# Edits to a nanobody directed at a Lachnospiraceae acylphosphatase

Target, acylphosphatase from Lachnospiraceae: MRLGPSSSENSEKGLKMEEHVRYHMIVSGRVQGVGFRYRVSHAANALGLTGWVTNCWNDTVELEVQGPPDVIGQMLDMAARSEAVWIEEIRKTRMELQKESGFHIR

Starting nanobody, numbered sequentially rather than by an antibody scheme: EVQLVESGGGLVQTGDSLRLSCAASGSISSNRVMAWFRQAPGKQRELVARVLADWFINYADFAKVRFTISRDTAKQTVYLQMSSLRPEDTAVYYCAVNRRGQRYWGQGTQVTVSS

A model of the two together, with the target as the first chain:
């Protein structure tokens, strides 16, 4: 949720800024063998998100990520900046928050 | 198998707003990444905005303040709301979707911003 130069807008709803969510995601496209997992892990740790990421046998990437929704969006942006990475689809399911530390490649 | 048709372009003046639409023929799920690109005369096609999921959105730096991308899944349509248009926004605007390792483009819609 990004508004104006400061990313602040949506003042009535945006003031509930610390809401955390946890998503399970399956990411498809050109996402294996192109450094995507490492980019996700690096971005997630830099942004203070928790969870994990792994390659799936069907050429997709699976992850669970927890944190503020807009920060999760930033993680995806950072991971997708490589020309080698080419996201086609993201299937996400909201899930219960979990107590955990850090973001790990499995 | 997927056809994309852009519309809403035109000739406008500096400071005007326009809303571009990209209609998809065929079923495109809300999970599908869709994007707007633009190509100015003599330049390479460049990303304007990308919808990665329902609310996960990327903007190019030039677009962050003045443009808004959105999706209406029921209408199979992606929009680009452009405000405070400038002559440098003059370009053909293309809708794109990535599918099965390929990027598909619409025919484009011309936006011309006069001073």
């Amino acid at each position: 949720m990004r508004l104006g130069p400061s990313s602040s807008e949506n003042s009535e709803k945006g003031l509930k800024m610390e809401e955390h969510v946890r998503y399970h995601m399956i990411v498809s496209g050109r996402v294996q063998g192109v450094g995507f997992r490492y980019r996700v892990s690096h971005a997630a740790n830099a942004l203070g998100l928790t969870g994990w990421v792994t390659n799936c046998w069907n050429d997709t990437v699976e992850l669970e990520v927890q944190g503020p929704p807009d920060v999760i969006g930033q993680m995806l942006d950072m991971a997708a900046r490589s020309e080698a990475v080419w996201i086609e689809e993201i299937r996400k399911t909201r899930m219960e928050l979990q107590k955990e530390s850090g973001f790990h490649i499995r | 198998e997927v056809q994309l048709v852009e519309s809403g372009g035109g000739l406008v003046q500096t400071g005007d707003s326009l809303r571009l639409s990209c209609a998809a023929s065929g079923s495109i799920s809300s999970n599908r990444v869709m994007a707007w690109f633009r190509q100015a005369p003599g330049k390479q096609r460049e990303l304007v905005a990308r919808v990665l999921a329902d609310w996960f959105i990327n903007y190019a730096d030039f677009a962050k303040v003045r443009f808004t991308i959105s999706r209406d899944t029921a209408k199979q349509t992606v929009y680009l709301q452009m405000s405070s248009l400038r002559p440098e926004d003059t370009a053909v605007y293309y809708c794109a979707v990535n599918r099965r390792g390929q990027r598909y483009w619409g025919q484009g819609t011309q936006v011309t911003v006069s001073s």

All structures and effects described here were computed, not measured, with each effect inferred by comparing predicted interfaces.

## Valine 33 to methionine

Binder Val33, in CDR1, lay against Ile87 of a target strand and formed a backbone-to-backbone hydrogen bond with target Glu88. Changing it to methionine was predicted to diminish binding. The mutant could not be placed reliably on the target, perhaps because a longer side chain did not fit where the backbones met. The starting design remained the template, the best design so far.

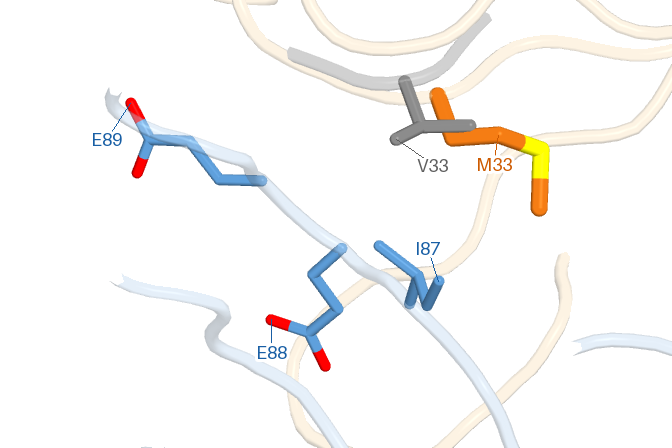
Valine 33 to methionine beside target Ile87, Glu88 and Glu89, with the old side chain in gray, the new one in orange and target residues in blue. Only one of the repeated predictions is pictured each time, with dashes for its possible hydrogen bonds; the text goes by what most predictions agree on, which may be fewer bonds.

## Asparagine 98 to threonine

In CDR3, binder Asn98 contacted target Trp86 and Glu88 and hydrogen-bonded to Trp86 and the Ile87 backbone. With threonine here, predicted binding was essentially unchanged, and the template was kept.

Thr98 retained the Trp86 hydrogen bond and the Glu88 contact but lost the bond to Ile87. The pose shifted: binder Phe37 and Leu47 met target Trp86, binder Arg50 bonded to the target Ala80 backbone, and binder Asn58 no longer rested on target Asp77. Gains and losses may have balanced.

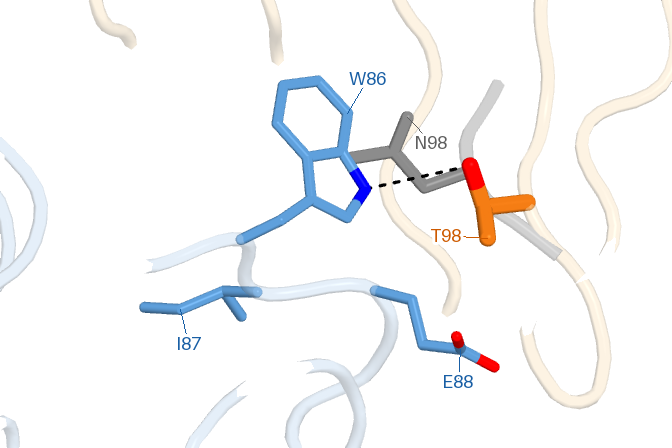
Asparagine 98 to threonine, with target Trp86, Ile87 and Glu88.

## Tryptophan 55 to methionine

Binder Trp55, in CDR2, rested against target Tyr23, Pro69 and Lys92. The methionine mutant was expected to be a stronger binder and became the template. Met55 still reached Tyr23 and Pro69, while binder Ala53 took up contact with Lys92. A slimmer, flexible side chain may have let the loop settle more comfortably than the rigid indole had.

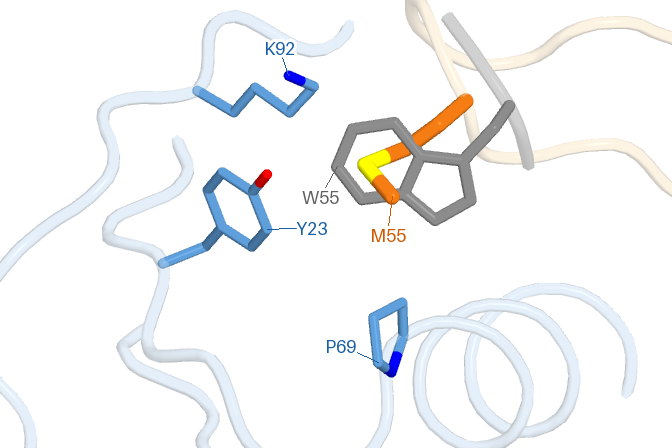
Tryptophan 55 to methionine, with target Tyr23, Pro69 and Lys92.

## Arginine 32 to phenylalanine, valine 33 to isoleucine and aspartate 54 to asparagine

Binder Arg32 formed a salt bridge with target Glu89, Val33 lay along target Ile87 and Glu88, and binder Asp54 only grazed target Lys92. Together, the three edits were predicted to diminish binding, and they were discarded. No dependable pose emerged. Removing charges that complemented the target or crowding its strand could have been responsible, but this mutant did not separate those effects.

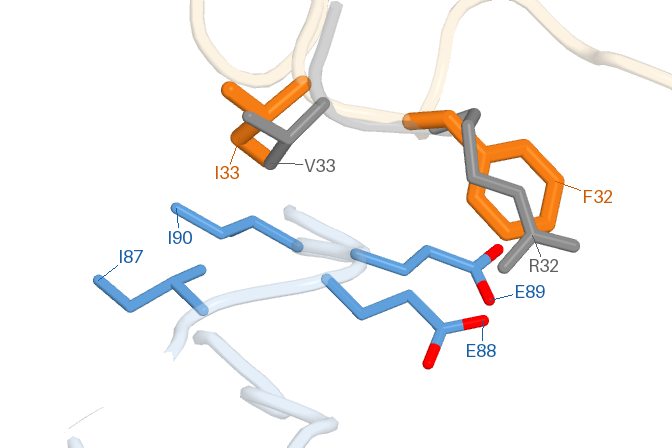
Valine 33 to isoleucine and arginine 32 to phenylalanine, with target Ile87, Glu88, Glu89 and Ile90.

## Serine 29 to lysine and arginine 103 to leucine

Binder Ser29, in CDR1, made marginal contact with target Glu89, and Arg103, in CDR3, leaned on target Trp86. The double mutant was expected to be a weaker binder and was not retained. Its placement was uncertain. Arginine can stack its charged group on an aromatic ring, which leucine cannot, although the new lysine could also have been the cause.

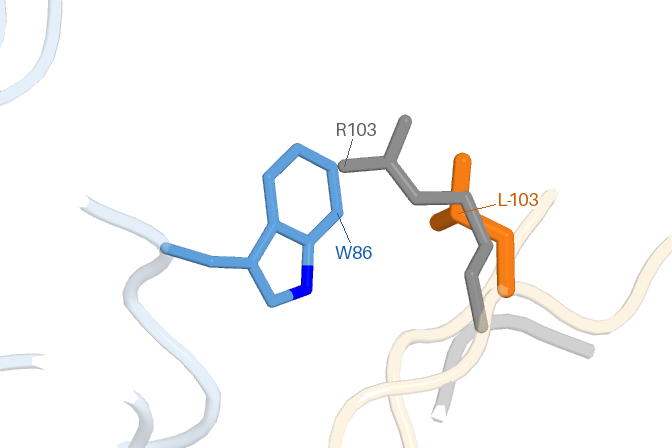
Arginine 103 to leucine, with target Trp86.

## Arginine 32 to isoleucine, methionine 55 to tryptophan and asparagine 58 to tyrosine

In the template, Arg32 paired with target Glu89 and Met55 touched target Tyr23 and Pro69. Binder Asn58, in CDR2, met a target helix, contacting Asp77 and hydrogen-bonding to the Gly73 backbone. A large loss of binding was predicted for the combined edits, so the template stood.

The model found no convincing arrangement. Restoring tryptophan undid an earlier gain, and tyrosine may have been too bulky beside the helix, but no edit could be blamed individually.

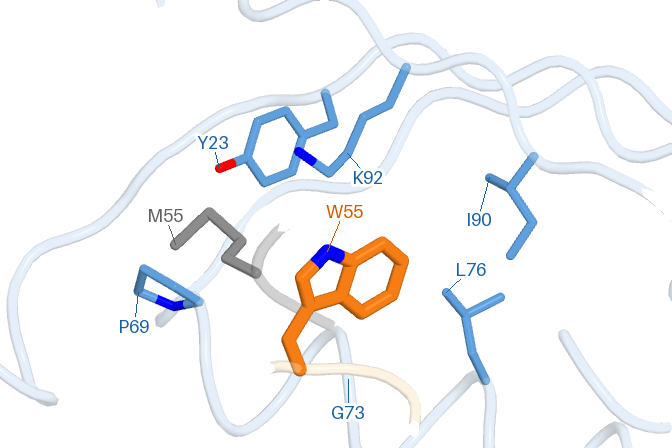
Methionine 55 to tryptophan, with target Tyr23, Pro69, Gly73, Leu76, Ile90 and Lys92.

## Valine 33 to isoleucine

This mutant altered only binder Val33, which contacted target Ile87 and Glu88 and bonded to the Glu88 backbone. The edit was predicted to diminish binding and was dropped. As with methionine, the pose was unreliable. Isoleucine exceeds valine by a single carbon, suggesting that the site had very little spare room.

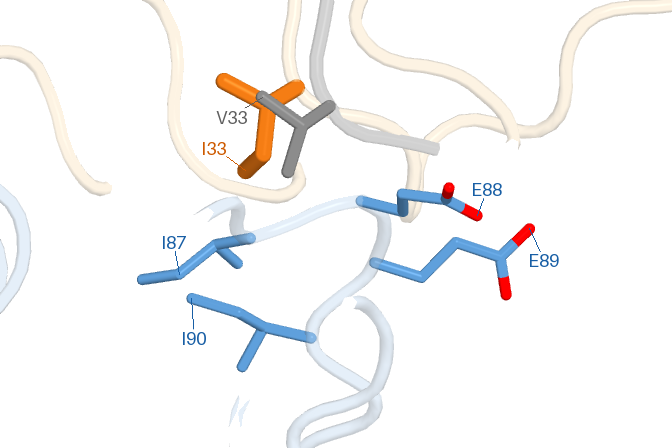
Valine 33 to isoleucine, with target Ile87, Glu88, Glu89 and Ile90.

## Arginine 32 to serine and leucine 52 to tryptophan

Binder Arg32 held its salt bridge to target Glu89, while Leu52, in CDR2, touched only target Leu76. This pair of edits was predicted to boost binding greatly, and both entered the template.

Trp52 spanned target Leu76 and Asp77 on the helix and Ile87 and Ile90 on the strand. Ser32 merely brushed target Glu88 and Glu89. Binder Val33 and Asn98 lost their packing against target Glu88, as did binder Ala53 against target Lys92. The broad indole plausibly filled a largely hydrophobic space between helix and strand, though serine may have contributed. The Arg32 salt bridge was evidently dispensable in this combination.

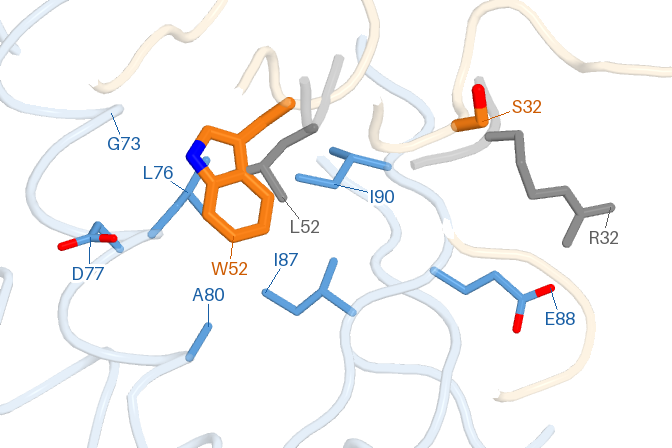
Leucine 52 to tryptophan and arginine 32 to serine, with target Gly73, Leu76, Asp77, Ala80, Ile87, Glu88 and Ile90.

## Serine 29 to alanine, tryptophan 52 to leucine and phenylalanine 56 to methionine

Binder Ser29 lay at the edge of target Glu89, and Trp52 bridged the target's helix and strand. Binder Phe56, in CDR2, covered target Tyr23, Met25, Pro69, Ile72, Leu76 and Lys92. The mutant was expected to be a much weaker binder and was set aside. It yielded no trustworthy pose. Shrinking both aromatic residues probably left hydrophobic surface poorly covered, although neither change was isolated.

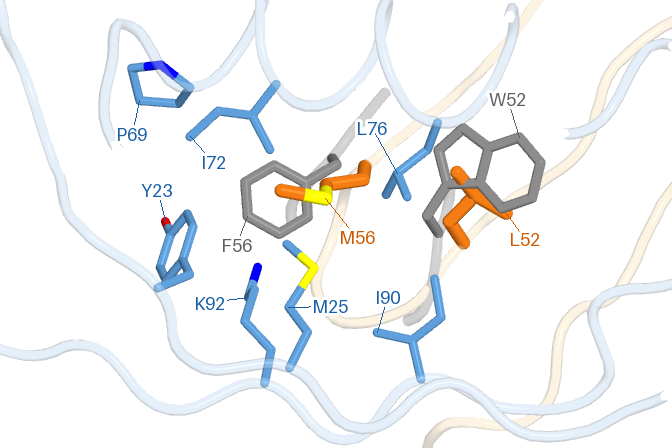
Phenylalanine 56 to methionine and tryptophan 52 to leucine, with target Tyr23, Met25, Pro69, Ile72, Leu76, Ile90 and Lys92.

## Asparagine 31 to threonine

Binder Asn31, in CDR1, ran along target Glu89, Ile90 and Arg91, with a hydrogen bond between its backbone and that of Ile90. Threonine was predicted to diminish binding sharply, and asparagine was kept. Thr31 preserved these interactions and even added a hydrogen bond to Glu89, so the contacts did not explain the result.

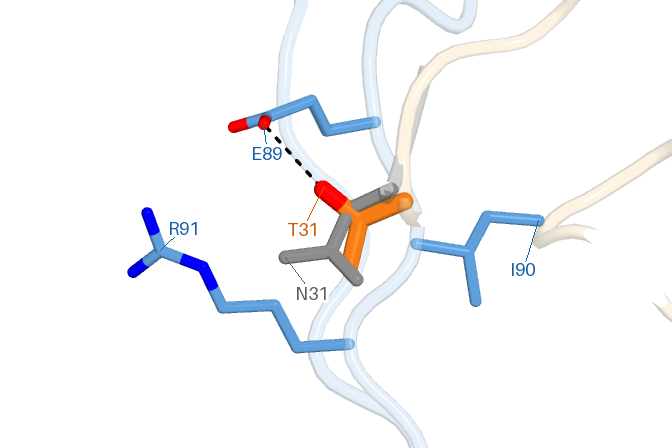
Asparagine 31 to threonine, with the old binder superimposed on the new pose and target Glu89, Ile90 and Arg91 drawn.

## Asparagine 98 to leucine

Binder Asn98 sat against target Trp86 and hydrogen-bonded to the target Ile87 backbone. A much weaker binder was expected with leucine, which was not carried forward.

Leu98 touched Trp86 and Glu88 but made no hydrogen bond. Binder Trp52 also lost contact with target Ile90, and binder Arg103 with target Trp86. Since threonine had been tolerated while bonding to Trp86, the position seemed to favor a small polar side chain over any particular hydrogen bond.

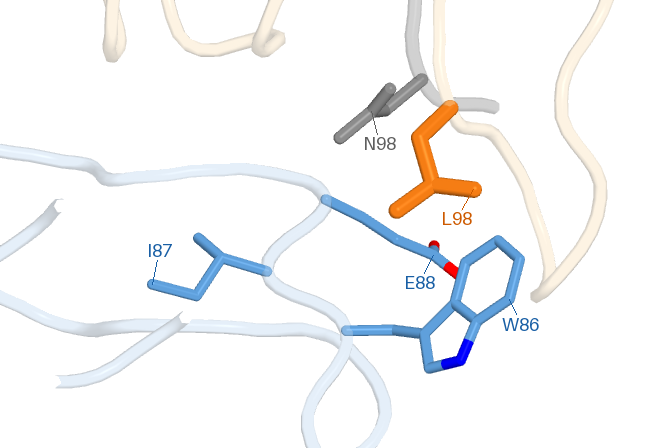
Asparagine 98 to leucine, with target Trp86, Ile87 and Glu88.

## Phenylalanine 56 to tyrosine, arginine 99 to isoleucine and glycine 101 to tryptophan

Binder Phe56 occupied the patch around target Tyr23, Met25 and Ile72. In CDR3, Arg99 skimmed target Glu88, to which Gly101 hydrogen-bonded through its backbone. These edits were predicted to diminish binding substantially, leaving the template unchanged. The complex could not be modelled with confidence. Tryptophan in place of glycine might have distorted the loop at Glu88, or the tyrosine hydroxyl might have suited its nonpolar surroundings poorly.

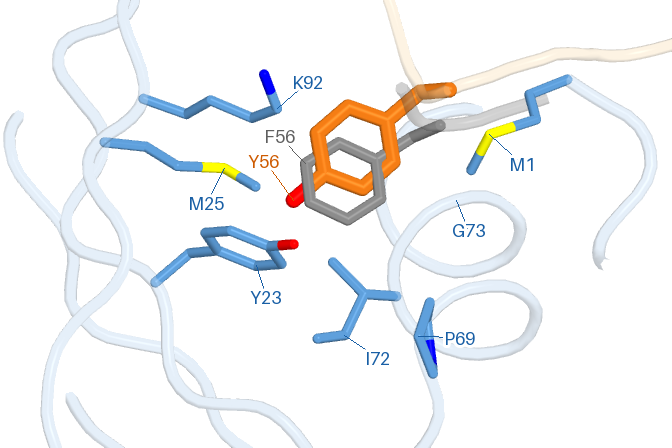
Phenylalanine 56 to tyrosine, with target Met1, Tyr23, Met25, Pro69, Ile72, Gly73 and Lys92.

## Isoleucine 57 to threonine

Binder Ile57, in CDR2, had only a glancing contact with target Gly73. Threonine was predicted to boost binding and was adopted.

Thr57 remained peripheral, lightly touching target Asp70, Gly73 and Gln74. However, binder Asn58 gained a hydrogen bond to target Asp77, and binder Val33 regained contact with target Glu88. The benefit may have been indirect, with a polar residue suiting this rim and allowing a small adjustment of the interface.

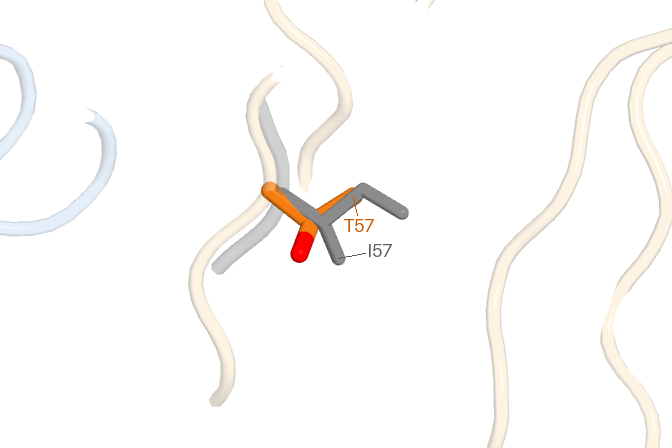
Isoleucine 57 to threonine, with no target residue near enough to be drawn.

## Serine 30 to glutamate, phenylalanine 56 to valine and threonine 57 to lysine

Binder Ser30, in CDR1, had no consistent target contact. Phe56 covered the patch around target Tyr23, Met25 and Ile72, and Thr57 skirted the target helix. The triple mutant was expected to be a stronger binder, and it replaced the template.

Glu30 likewise found no steady partner, and Lys57 only brushed target Asp70 and Gly73. Val56 kept a smaller footprint on Tyr23, Met25 and Ile72. Binder Trp52 gained contact with target Gly73, and binder Ala53 with target Ile90 and Lys92, while binder Met55 withdrew from Tyr23 and Lys92. The compact valine may have let CDR2 reseat itself, but the gain could not be assigned to one edit.

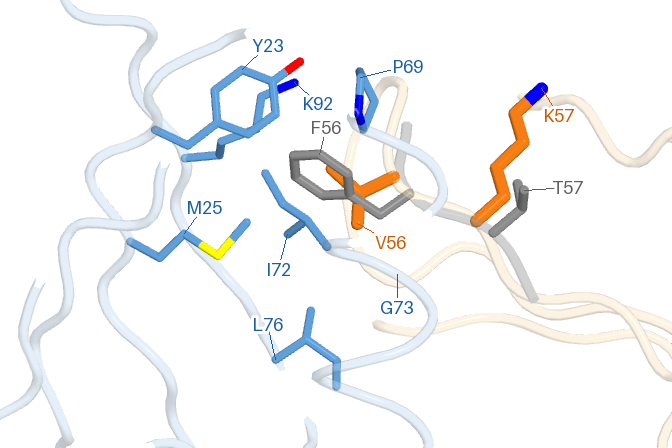
Phenylalanine 56 to valine and threonine 57 to lysine, with target Tyr23, Met25, Pro69, Ile72, Gly73, Leu76 and Lys92.

## Serine 32 to arginine, valine 56 to leucine and asparagine 58 to tyrosine

Binder Ser32 lightly touched target Glu88 and Glu89, Val56 met target Tyr23, Met25 and Ile72, and Asn58 rested on target Asp77. Enlarging all three was predicted to diminish binding markedly, and none of the edits was kept.

Arg32 formed salt bridges with both glutamates, Leu56 extended to target Pro69 and Lys92, and Tyr58 stayed on Asp77. Meanwhile, binder Ser29 lost a hydrogen bond to target Glu89, and binder Asp54 came close to the like-charged target Glu12. Those changes may have outweighed the added contacts.

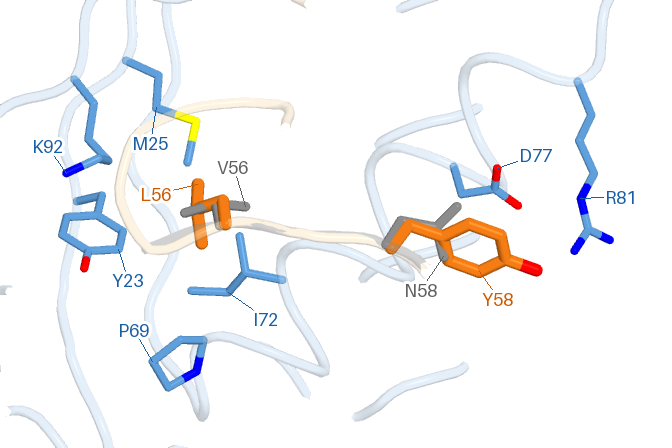
Valine 56 to leucine and asparagine 58 to tyrosine, with target Tyr23, Met25, Pro69, Ile72, Asp77, Arg81 and Lys92.

## Arginine 50 to lysine and asparagine 58 to aspartate

Both binder residues, in CDR2, engaged target Asp77, Arg50 through a salt bridge and Asn58 through packing. The mutant was expected to be a far weaker binder, and the template was retained. No reliable pose was obtained. Aspartate would have set a negative charge beside Asp77, and the shorter lysine might have bridged less well, so either edit could have contributed.

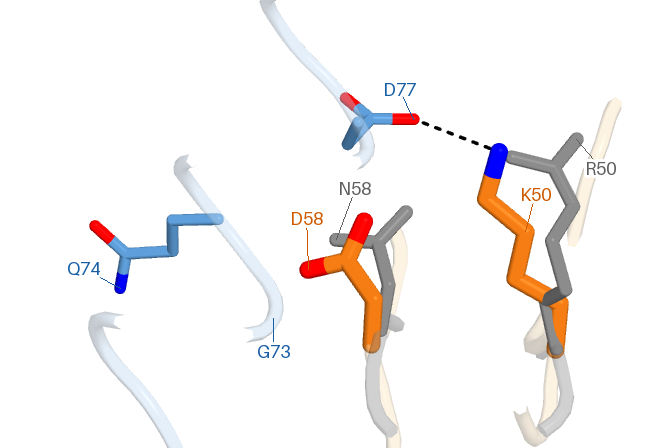
Asparagine 58 to aspartate and arginine 50 to lysine, with target Gly73, Gln74 and Asp77.

## The final design and the target's preferences

The best design carried Glu30, Ser32, Trp52, Met55, Val56 and Lys57 in place of the starting residues. It had a confidently modelled interface and was expected to be a much stronger binder than the starting nanobody.

Final sequence: EVQLVESGGGLVQTGDSLRLSCAASGSISENSVMAWFRQAPGKQRELVARVWADMVKNYADFAKVRFTISRDTAKQTVYLQMSSLRPEDTAVYYCAVNRRGQRYWGQGTQVTVSS

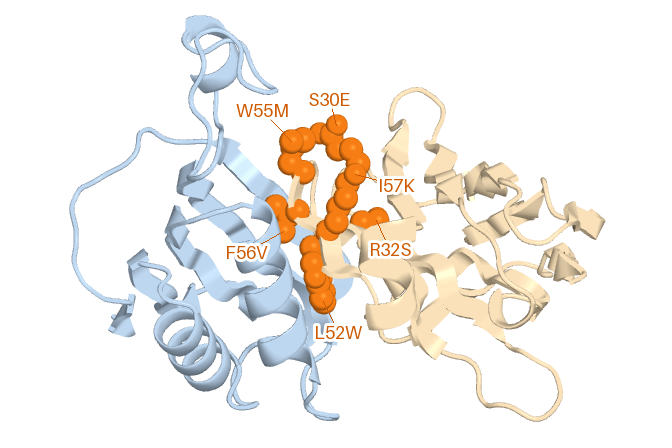
The whole final complex, with the target in pale blue, the binder in pale orange and side chains that differ from the start as orange spheres.

The predictions favored a binder that followed the target strand from Trp86 to Lys92 with backbone hydrogen bonds, supplied by Asn31, Val33, Asp54, Arg100 and Gly101. Asparagine was preferred to threonine at binder position 31, valine to larger residues at 33, and a small polar side chain to leucine at 98. Binder Arg103 lay against target Trp86.

Between strand and helix, the favored arrangement placed a large aromatic residue at binder position 52, against target Leu76, Ile87 and Ile90. Beside it were the small Ala53 and a hydrophobic residue at 56, where valine sufficed to meet target Tyr23, Met25 and Ile72. Methionine was preferred to tryptophan at 55, and a polar residue suited the rim at 57. Binder Arg50 and Asp54 complemented target Asp77 and Lys92, with the neutral Asn58 also beside Asp77.

The predictions argued against crowding the paired backbones and, less directly, against tyrosine or aspartate at binder position 58, each tested only alongside other edits. Additional salt bridges or hydrogen bonds at target Glu88 and Glu89 did not guarantee better predicted binding.